# Interface mutations in a minibinder against a Flavobacteriales tissue inhibitor of metalloproteinase

Target, a tissue inhibitor of metalloproteinase from Flavobacteriales: MKILSIIILYCLFLFATNKNIQQEGEVNIIAKVENIDSLKPCYLIYIKSKLGKGMFIMPKLCSKNGKFNYKLKKGESYYFKLKKEVYVRGSLPEAEYREESVNDQVVWTSKMKSTFYEDCTNMCGLYIDNEGKSKKSKKRNKYD

Starting design, a 63-residue minibinder: MTIAEKTQAYADRYRERMKPFAGSPGVRDKLIVIYKDENGRLWRIDFTFTPGEPLEIRVRRLN

The site centred on a target strand running from Glu96 to Val102, along which the binder's first strand formed backbone hydrogen bonds. The binder's first helix lay against the target's Leu92–Pro93 loop segment, the acidic Glu100 and Glu118, and a nonpolar patch of Ile57, Met58 and Pro59. All structures and binding outcomes were computed rather than measured.

## 1. Arg28→Thr + Ile34→Phe

When Arg28→Thr + Ile34→Phe was introduced into the starting design, predicted binding was greatly weakened. The binder's Arg28 had formed a backbone hydrogen bond with target Asn103, while its Ile34 had paired with target Glu96 and Tyr97 and rested against the latter. The variant could not be placed reliably, and neither mutation could be blamed individually.

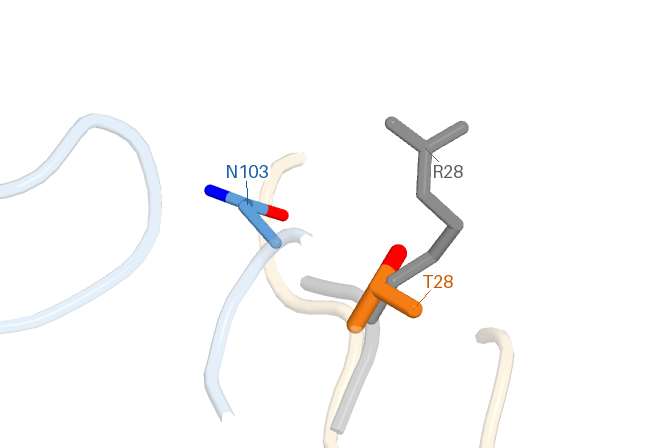
Arg28→Thr near target Asn103, overlaid on the earlier pose, with the old side chain gray, the new one orange and target residues blue. Throughout, dashed lines are the polar contacts of just the one model drawn; only those that persist from model to model count as bonds in the text.

## 2. Lys30→Arg + Leu42→Phe

With Lys30→Arg + Leu42→Phe in place, modelled binding was far weaker than for the starting design. Binder Lys30 had paired through its backbone with target Ser101, and Leu42, on the binder's second strand, had only grazed target Glu96. No dependable complex emerged, and these modest contacts did not explain the loss.

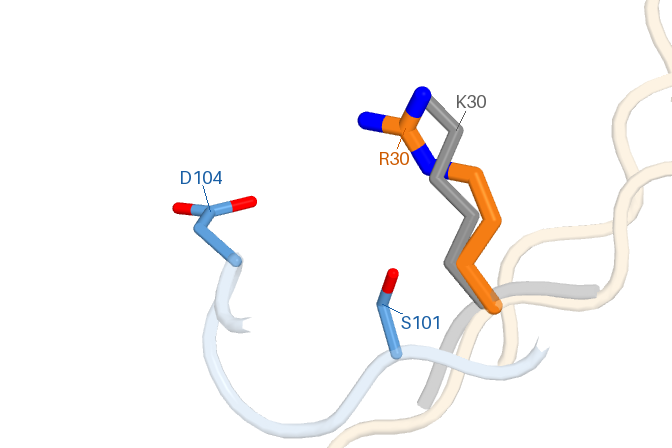
Lys30→Arg overlaid on the earlier pose, beside target Ser101 and Asp104.

## 3. Arg13→Asn

Introducing Arg13→Asn sharply lowered predicted binding. From the binder's first helix, arginine had lain against target Leu92 and formed a salt bridge with Glu118, despite the nearby positive charge of target Lys83. The variant's placement was uncertain. In this background, the shorter, neutral side chain may have been unable to replace those contacts.

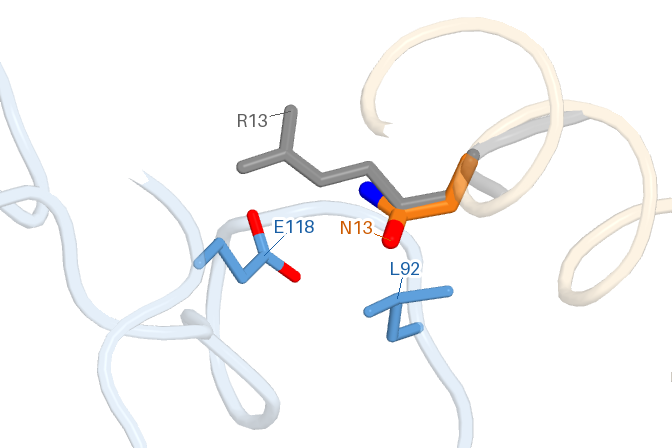
Arg13→Asn overlaid on the earlier pose, with target Leu92 and Glu118.

## 4. Tyr10→Arg

Tyr10→Arg appeared highly beneficial to predicted binding. On the first helix, tyrosine had contacted target Leu92, Pro93 and Arg98 and hydrogen-bonded to the Pro93 backbone. Arginine retained the Leu92 contact but brought a like charge near Arg98, so local chemistry did not explain the gain. Elsewhere, binder Gly26 gained a hydrogen bond to target Asn103, and binder Tyr35 bonded to the target's Pro93 backbone and touched Glu94. Replacing the ring may have let the binder settle better along the strand. Arg10 was carried forward.

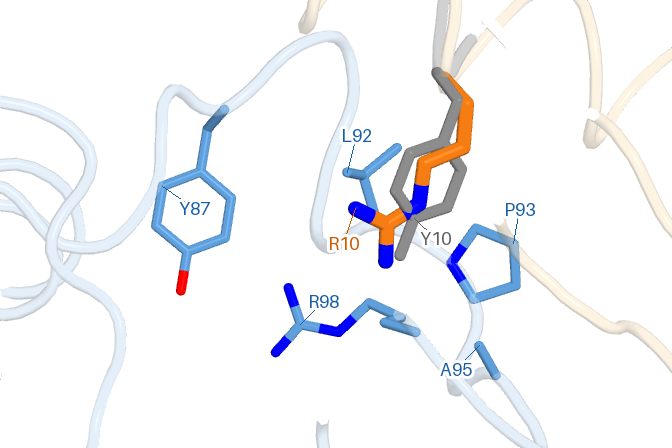
Tyr10→Arg among target Tyr87, Leu92, Pro93, Ala95 and Arg98.

## 5. Lys30→His

When Lys30→His was introduced into the best design so far, computed binding was much weakened. The strand's backbone bond to target Ser101 persisted, but target Pro93 lost its contact with binder Met1 and its hydrogen bond from binder Tyr35. A mostly neutral ring may suit this acidic neighbourhood less well than a flexible cation, although the link to those distant losses was unclear.

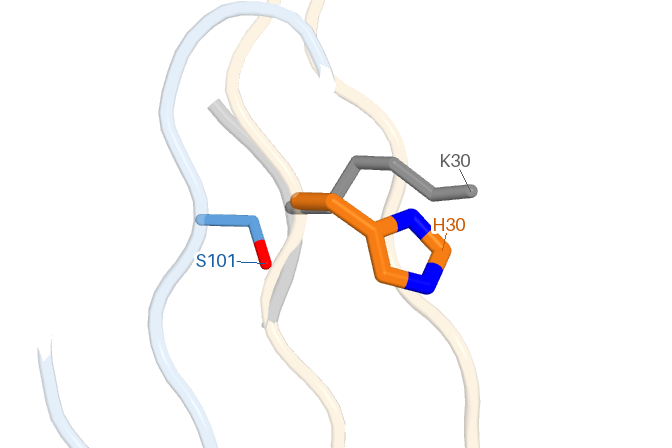
Lys30→His beside target Ser101.

## 6. Arg28→Glu + Tyr35→Trp

With Arg28→Glu + Tyr35→Trp in place, predicted binding was far weaker than for the best design so far. Glu28 kept the loop's backbone bonds to target Asn103 but placed a negative charge near target Asp104. Trp35 only brushed target Ala95 and Glu96, giving up tyrosine's hydrogen bond and its packing across Pro93–Ala95. Binder Lys6 left target Pro93 for Ser91 and Glu96, and binder Arg10 left target Leu92. Repulsion, the bulkier ring or both could have been responsible.

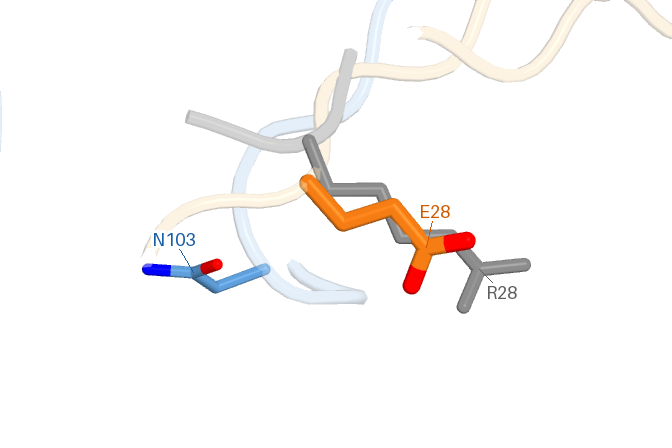
Arg28→Glu beside target Asn103.

## 7. Arg10→Glu

Introducing Arg10→Glu lowered modelled binding substantially. Glutamate formed a salt bridge with target Arg98, but approached the like-charged Glu96 and lost the Leu92 contact. Binder Lys6 gained a salt bridge to target Glu96 while nearing Arg98, and the binder's Met1, Lys6 and Arg13 all lost their packing against target Leu92 or Pro93. The new ion pairs apparently did not compensate for losing that nonpolar surface.

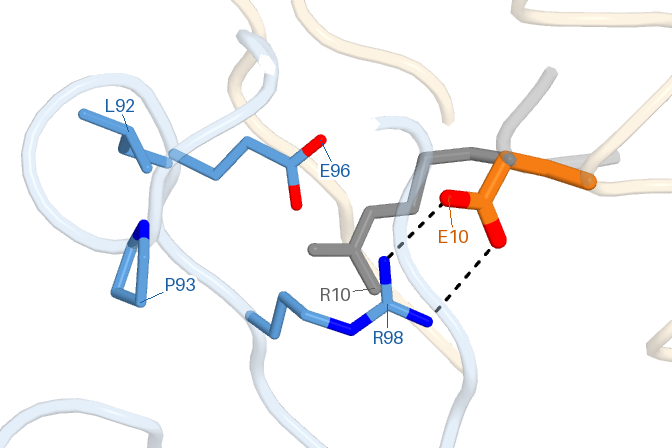
Arg10→Glu with target Leu92, Pro93, Glu96 and Arg98.

## 8. Arg28→Lys

Arg28→Lys appeared inconsequential for predicted binding. Lysine preserved both the positive charge and the loop's hydrogen bonding to target Asn103, which ran through the binder's backbone. The mutation was not retained.

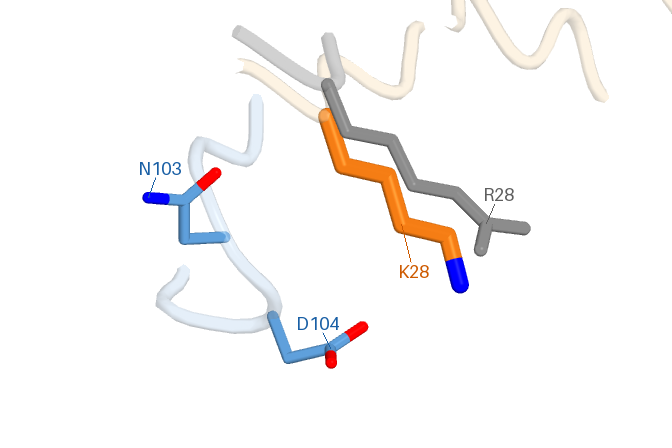
Arg28→Lys near target Asn103 and Asp104.

## 9. Val33→Leu

When Val33→Leu was introduced, computed binding was left essentially unchanged. This first-strand position still lay against target Arg98, and the longer leucine also reached Ala95. There seemed to be room for the extra carbon but little benefit from it, and Val33 stayed.

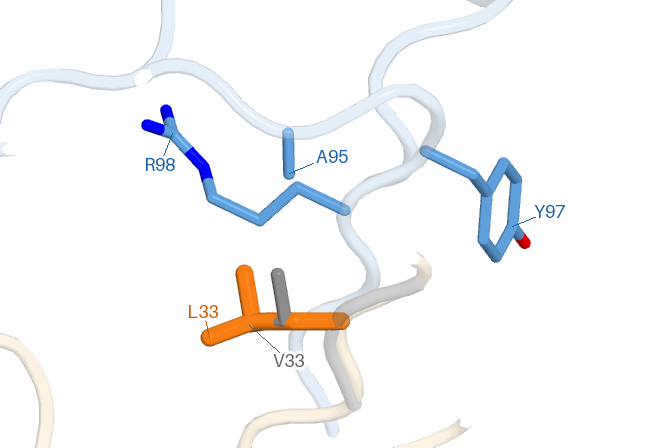
Val33→Leu with target Ala95, Tyr97 and Arg98.

## 10. Arg13→Val

With Arg13→Val in place, predicted binding was much weaker. In the best design so far, arginine had hydrogen-bonded to the target's Lys84 backbone, contacted Glu85 and Leu92, and formed a salt bridge with Glu118. No reliable arrangement was found for the variant. Valine's side chain cannot make those polar contacts and is less favorable in a helix, and either property may have mattered.

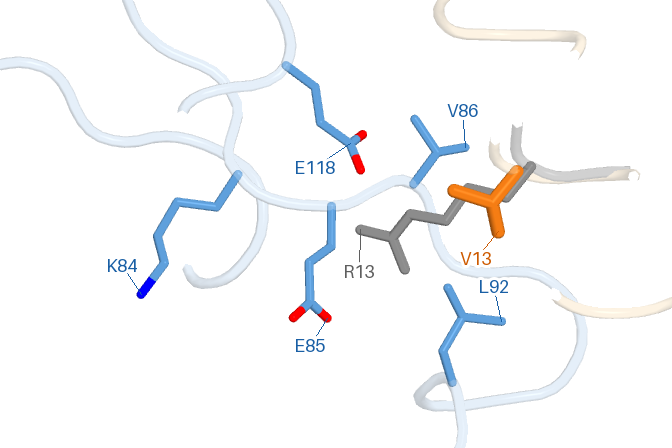
Arg13→Val overlaid on the earlier pose, with target Lys84, Glu85, Val86, Leu92 and Glu118.

## 11. Arg17→Ile + Arg28→Asn

Introducing Arg17→Ile + Arg28→Asn greatly lowered predicted binding. Arg17, on the binder's helix, had formed a salt bridge with target Glu100 and lain across Phe116 and Glu118, while binder Arg28 had bonded to target Asn103. The variant had no well-defined position on the target. Loss of the salt bridge was a plausible cause, but the mutations were not separated.

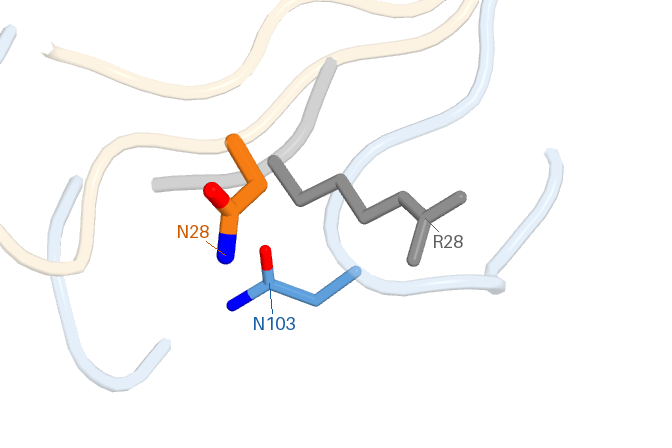
Arg28→Asn overlaid on the earlier pose, near target Asn103.

## 12. Arg13→Asn + Val27→Leu

Arg13→Asn + Val27→Leu appeared beneficial to modelled binding. Asn13 exchanged the salt bridge with target Glu118 for a hydrogen bond and kept the Leu92 contact. It left target Lys84 and Glu85 to bond with the backbones of Val86 and Tyr87, also resting against Tyr87. Binder Asp12 now met target Tyr87, and binder Glu16 and Arg17 met target Val86, suggesting that the compact amide allowed a closer fit. Leu27 contacted target Pro41 from the binder's loop, as valine had.

Arg13→Asn alone had fared badly in variant 3, so the difference presumably involved Arg10, Leu27 or both. Both new mutations were carried forward.

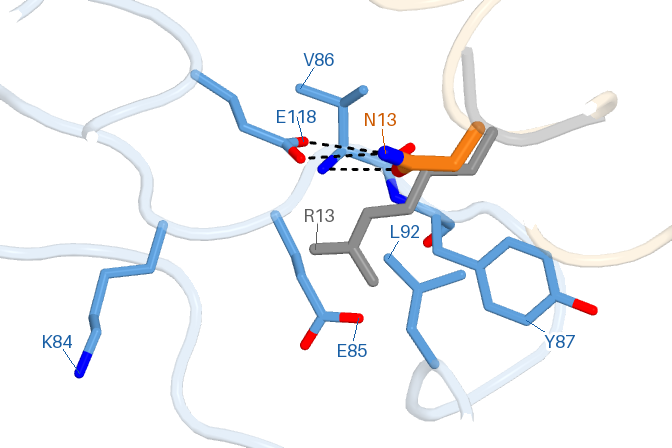
Arg13→Asn with target Lys84 through Tyr87, Leu92 and Glu118.

## 13. Ala9→Gly

When Ala9→Gly was introduced into the best design so far, predicted binding hardly changed. This helix residue had only skimmed target Leu92 and Pro93, and glycine remained marginally in touch with Leu92. The methyl group seemed to contribute little, and the mutation was not kept.

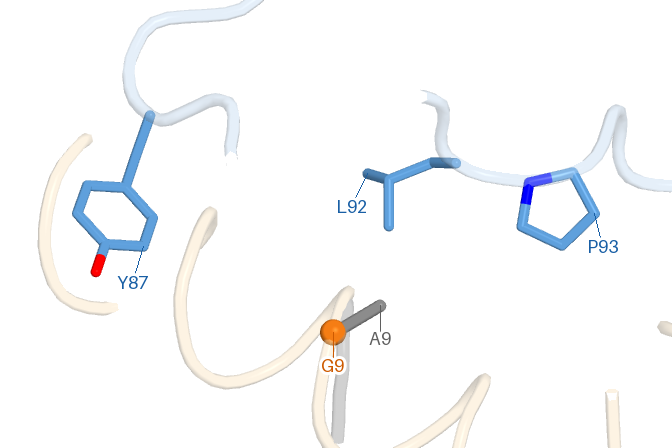
Ala9→Gly near target Tyr87, Leu92 and Pro93.

## 14. Arg28→Met + Asp29→Glu

With Arg28→Met + Asp29→Glu in place, computed binding was about the same as for the best design so far. Met28 kept the backbone bonds to target Asn103 but lacked the salt bridge that arginine now made with target Asp104. Binder Glu29, like aspartate, sat near the negative charge of target Glu100. The salt bridge seemed dispensable in this combination, and neither mutation was retained.

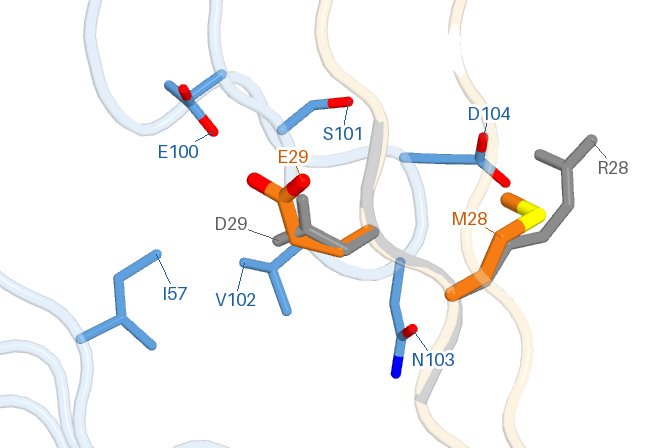
Arg28→Met + Asp29→Glu with target Ile57 and Glu100 through Asp104.

## 15. Asn13→Asp + Lys30→Thr

Introducing Asn13→Asp + Lys30→Thr lowered predicted binding steeply. Asp13 lost the amide's hydrogen bonds and set a negative charge beside target Glu118, whereas Thr30 kept its backbone pairing with target Ser101. Binder Asp12 and Glu16 parted from target Tyr87 and Val86, and binder Arg10 traded a hydrogen bond to the target's Pro93 backbone for a salt bridge with Glu85. Replacing a hydrogen-bond donor with an acid probably hurt, although threonine may also have contributed.

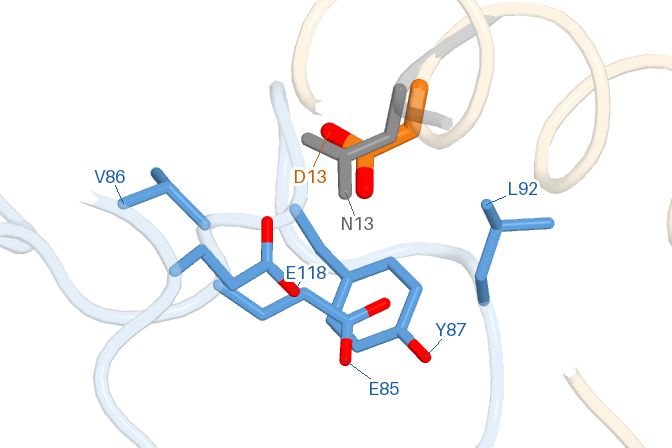
Asn13→Asp with target Glu85, Val86, Tyr87, Leu92 and Glu118.

## 16. Asp12→Asn + Lys30→Tyr

Asp12→Asn + Lys30→Tyr appeared strongly detrimental to modelled binding. Binder Asp12 had rested on target Tyr87, and binder Lys30 had paired with target Ser101. The new complex was too uncertain to interpret. The outcome echoed that of histidine, another ring at position 30, but could not be assigned to tyrosine alone.

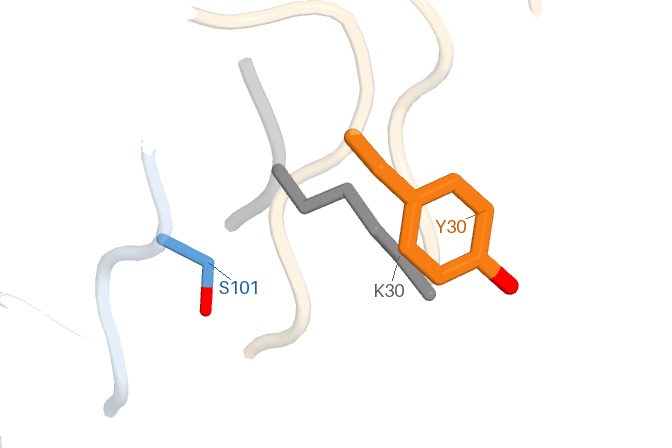
Lys30→Tyr overlaid on the earlier pose, beside target Ser101.

## 17. Phe21→Ile

When Phe21→Ile was introduced, predicted binding was severely weakened. Phenylalanine had reached from the binder's first helix onto target Ile57, Met58 and Pro59, and without it the binder could not be positioned reliably. Since isoleucine is also hydrophobic, the ring's reach and flat shape probably mattered.

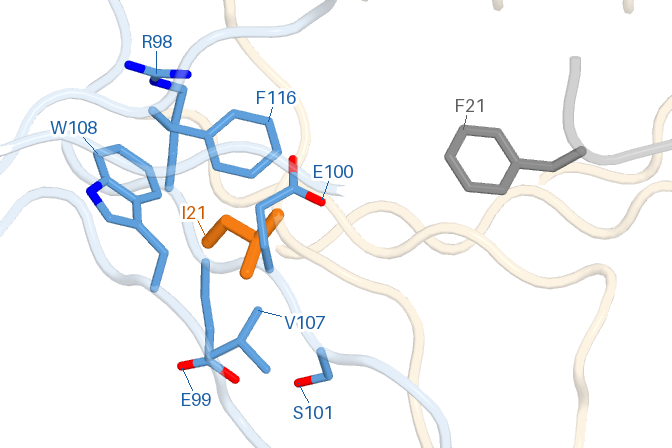
Phe21→Ile overlaid on the earlier pose, with target Arg98 through Ser101, Val107, Trp108 and Phe116.

## 18. Gly23→Asn + Lys30→Arg

With Gly23→Asn + Lys30→Arg in place, computed binding roughly matched that of the best design so far. Binder loop position 23 still made only glancing contact with target Leu61, and Arg30 preserved the backbone bond to target Ser101 along with a long, positive side chain. This tolerance pointed toward Leu42→Phe as the problem in variant 2, although the backgrounds differed. Neither mutation was carried forward.

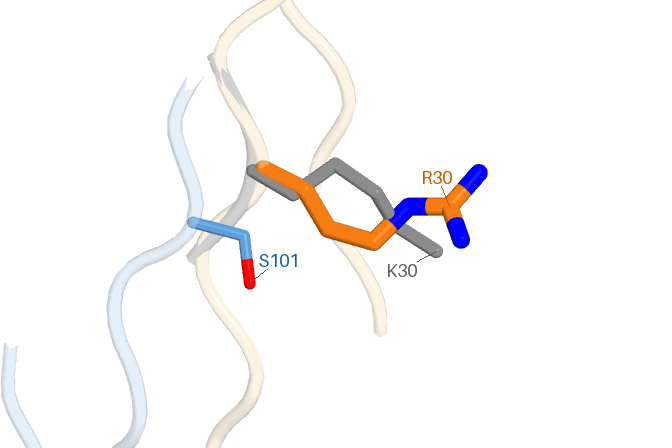
Lys30→Arg beside target Ser101.

## 19. Asn13→His + Arg28→Lys

Introducing Asn13→His + Arg28→Lys greatly lowered predicted binding. His13 still bonded to target Glu118 and lay against Glu85 and Leu92, but lost the bonds to the Val86 and Tyr87 backbones. The binder's Asp12, Glu16 and Arg17 also left those two residues, while its Arg10 gained a salt bridge with target Glu85. Lys28 scarcely reached target Asn103 and made no bridge to Asp104. Because Arg28→Lys alone had been neutral in an earlier background, histidine was the likelier cause.

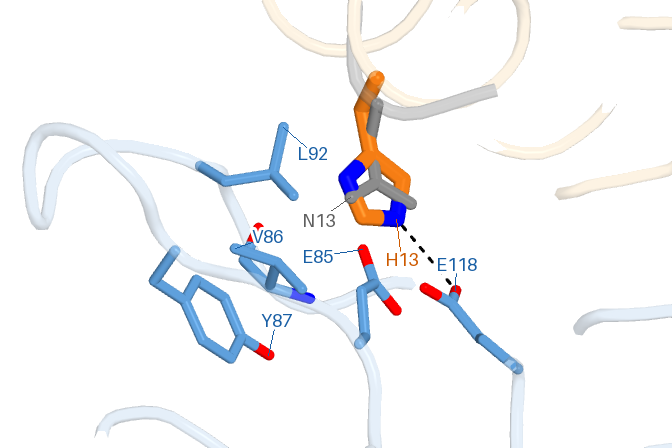
Asn13→His with target Glu85, Val86, Tyr87, Leu92 and Glu118.

## Final design and target preferences

The best design overall was variant 12: MTIAEKTQARADNYRERMKPFAGSPGLRDKLIVIYKDENGRLWRIDFTFTPGEPLEIRVRRLN

It carried Tyr10→Arg + Arg13→Asn + Val27→Leu, had a confidently modelled interface, and ranked far above the starting design in predicted binding.

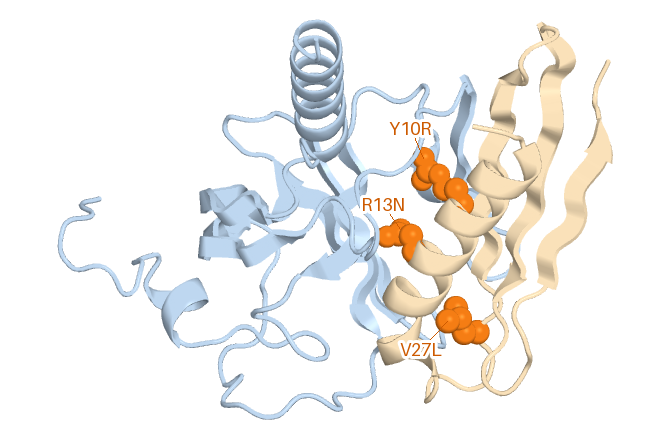
The final complex, with the target pale blue, the binder pale orange and side chains differing from the start shown as orange spheres.

The predictions favored a binder that paired its backbone with the target's Glu96–Asn103 stretch through positions 28, 30, 32 and 34, while its helix covered target Val86, Tyr87, Leu92 and Pro93. On that helix, they preferred arginine to tyrosine or glutamate at position 10, and phenylalanine to isoleucine at position 21, over the nonpolar patch. At position 13 they favored a small, neutral amide, but only in the design that also held Arg10 and Leu27. Binder Arg17 supplied a salt bridge, and Ile34 and Tyr35 supplied packing, although each was changed only alongside another mutation. A long, positive side chain suited position 30, while positions 9, 23, 28, 29 and 33 tolerated some change.

The predictions argued against valine at binder position 13 and histidine at 30. Less directly, paired mutations cautioned against aspartate or histidine at 13, an acid at 28, threonine or tyrosine at 30, and larger aromatic residues at 34, 35 and 42. Overall, they favored preserving backbone hydrogen bonds and close packing against the target's loops over gaining salt bridges at their expense.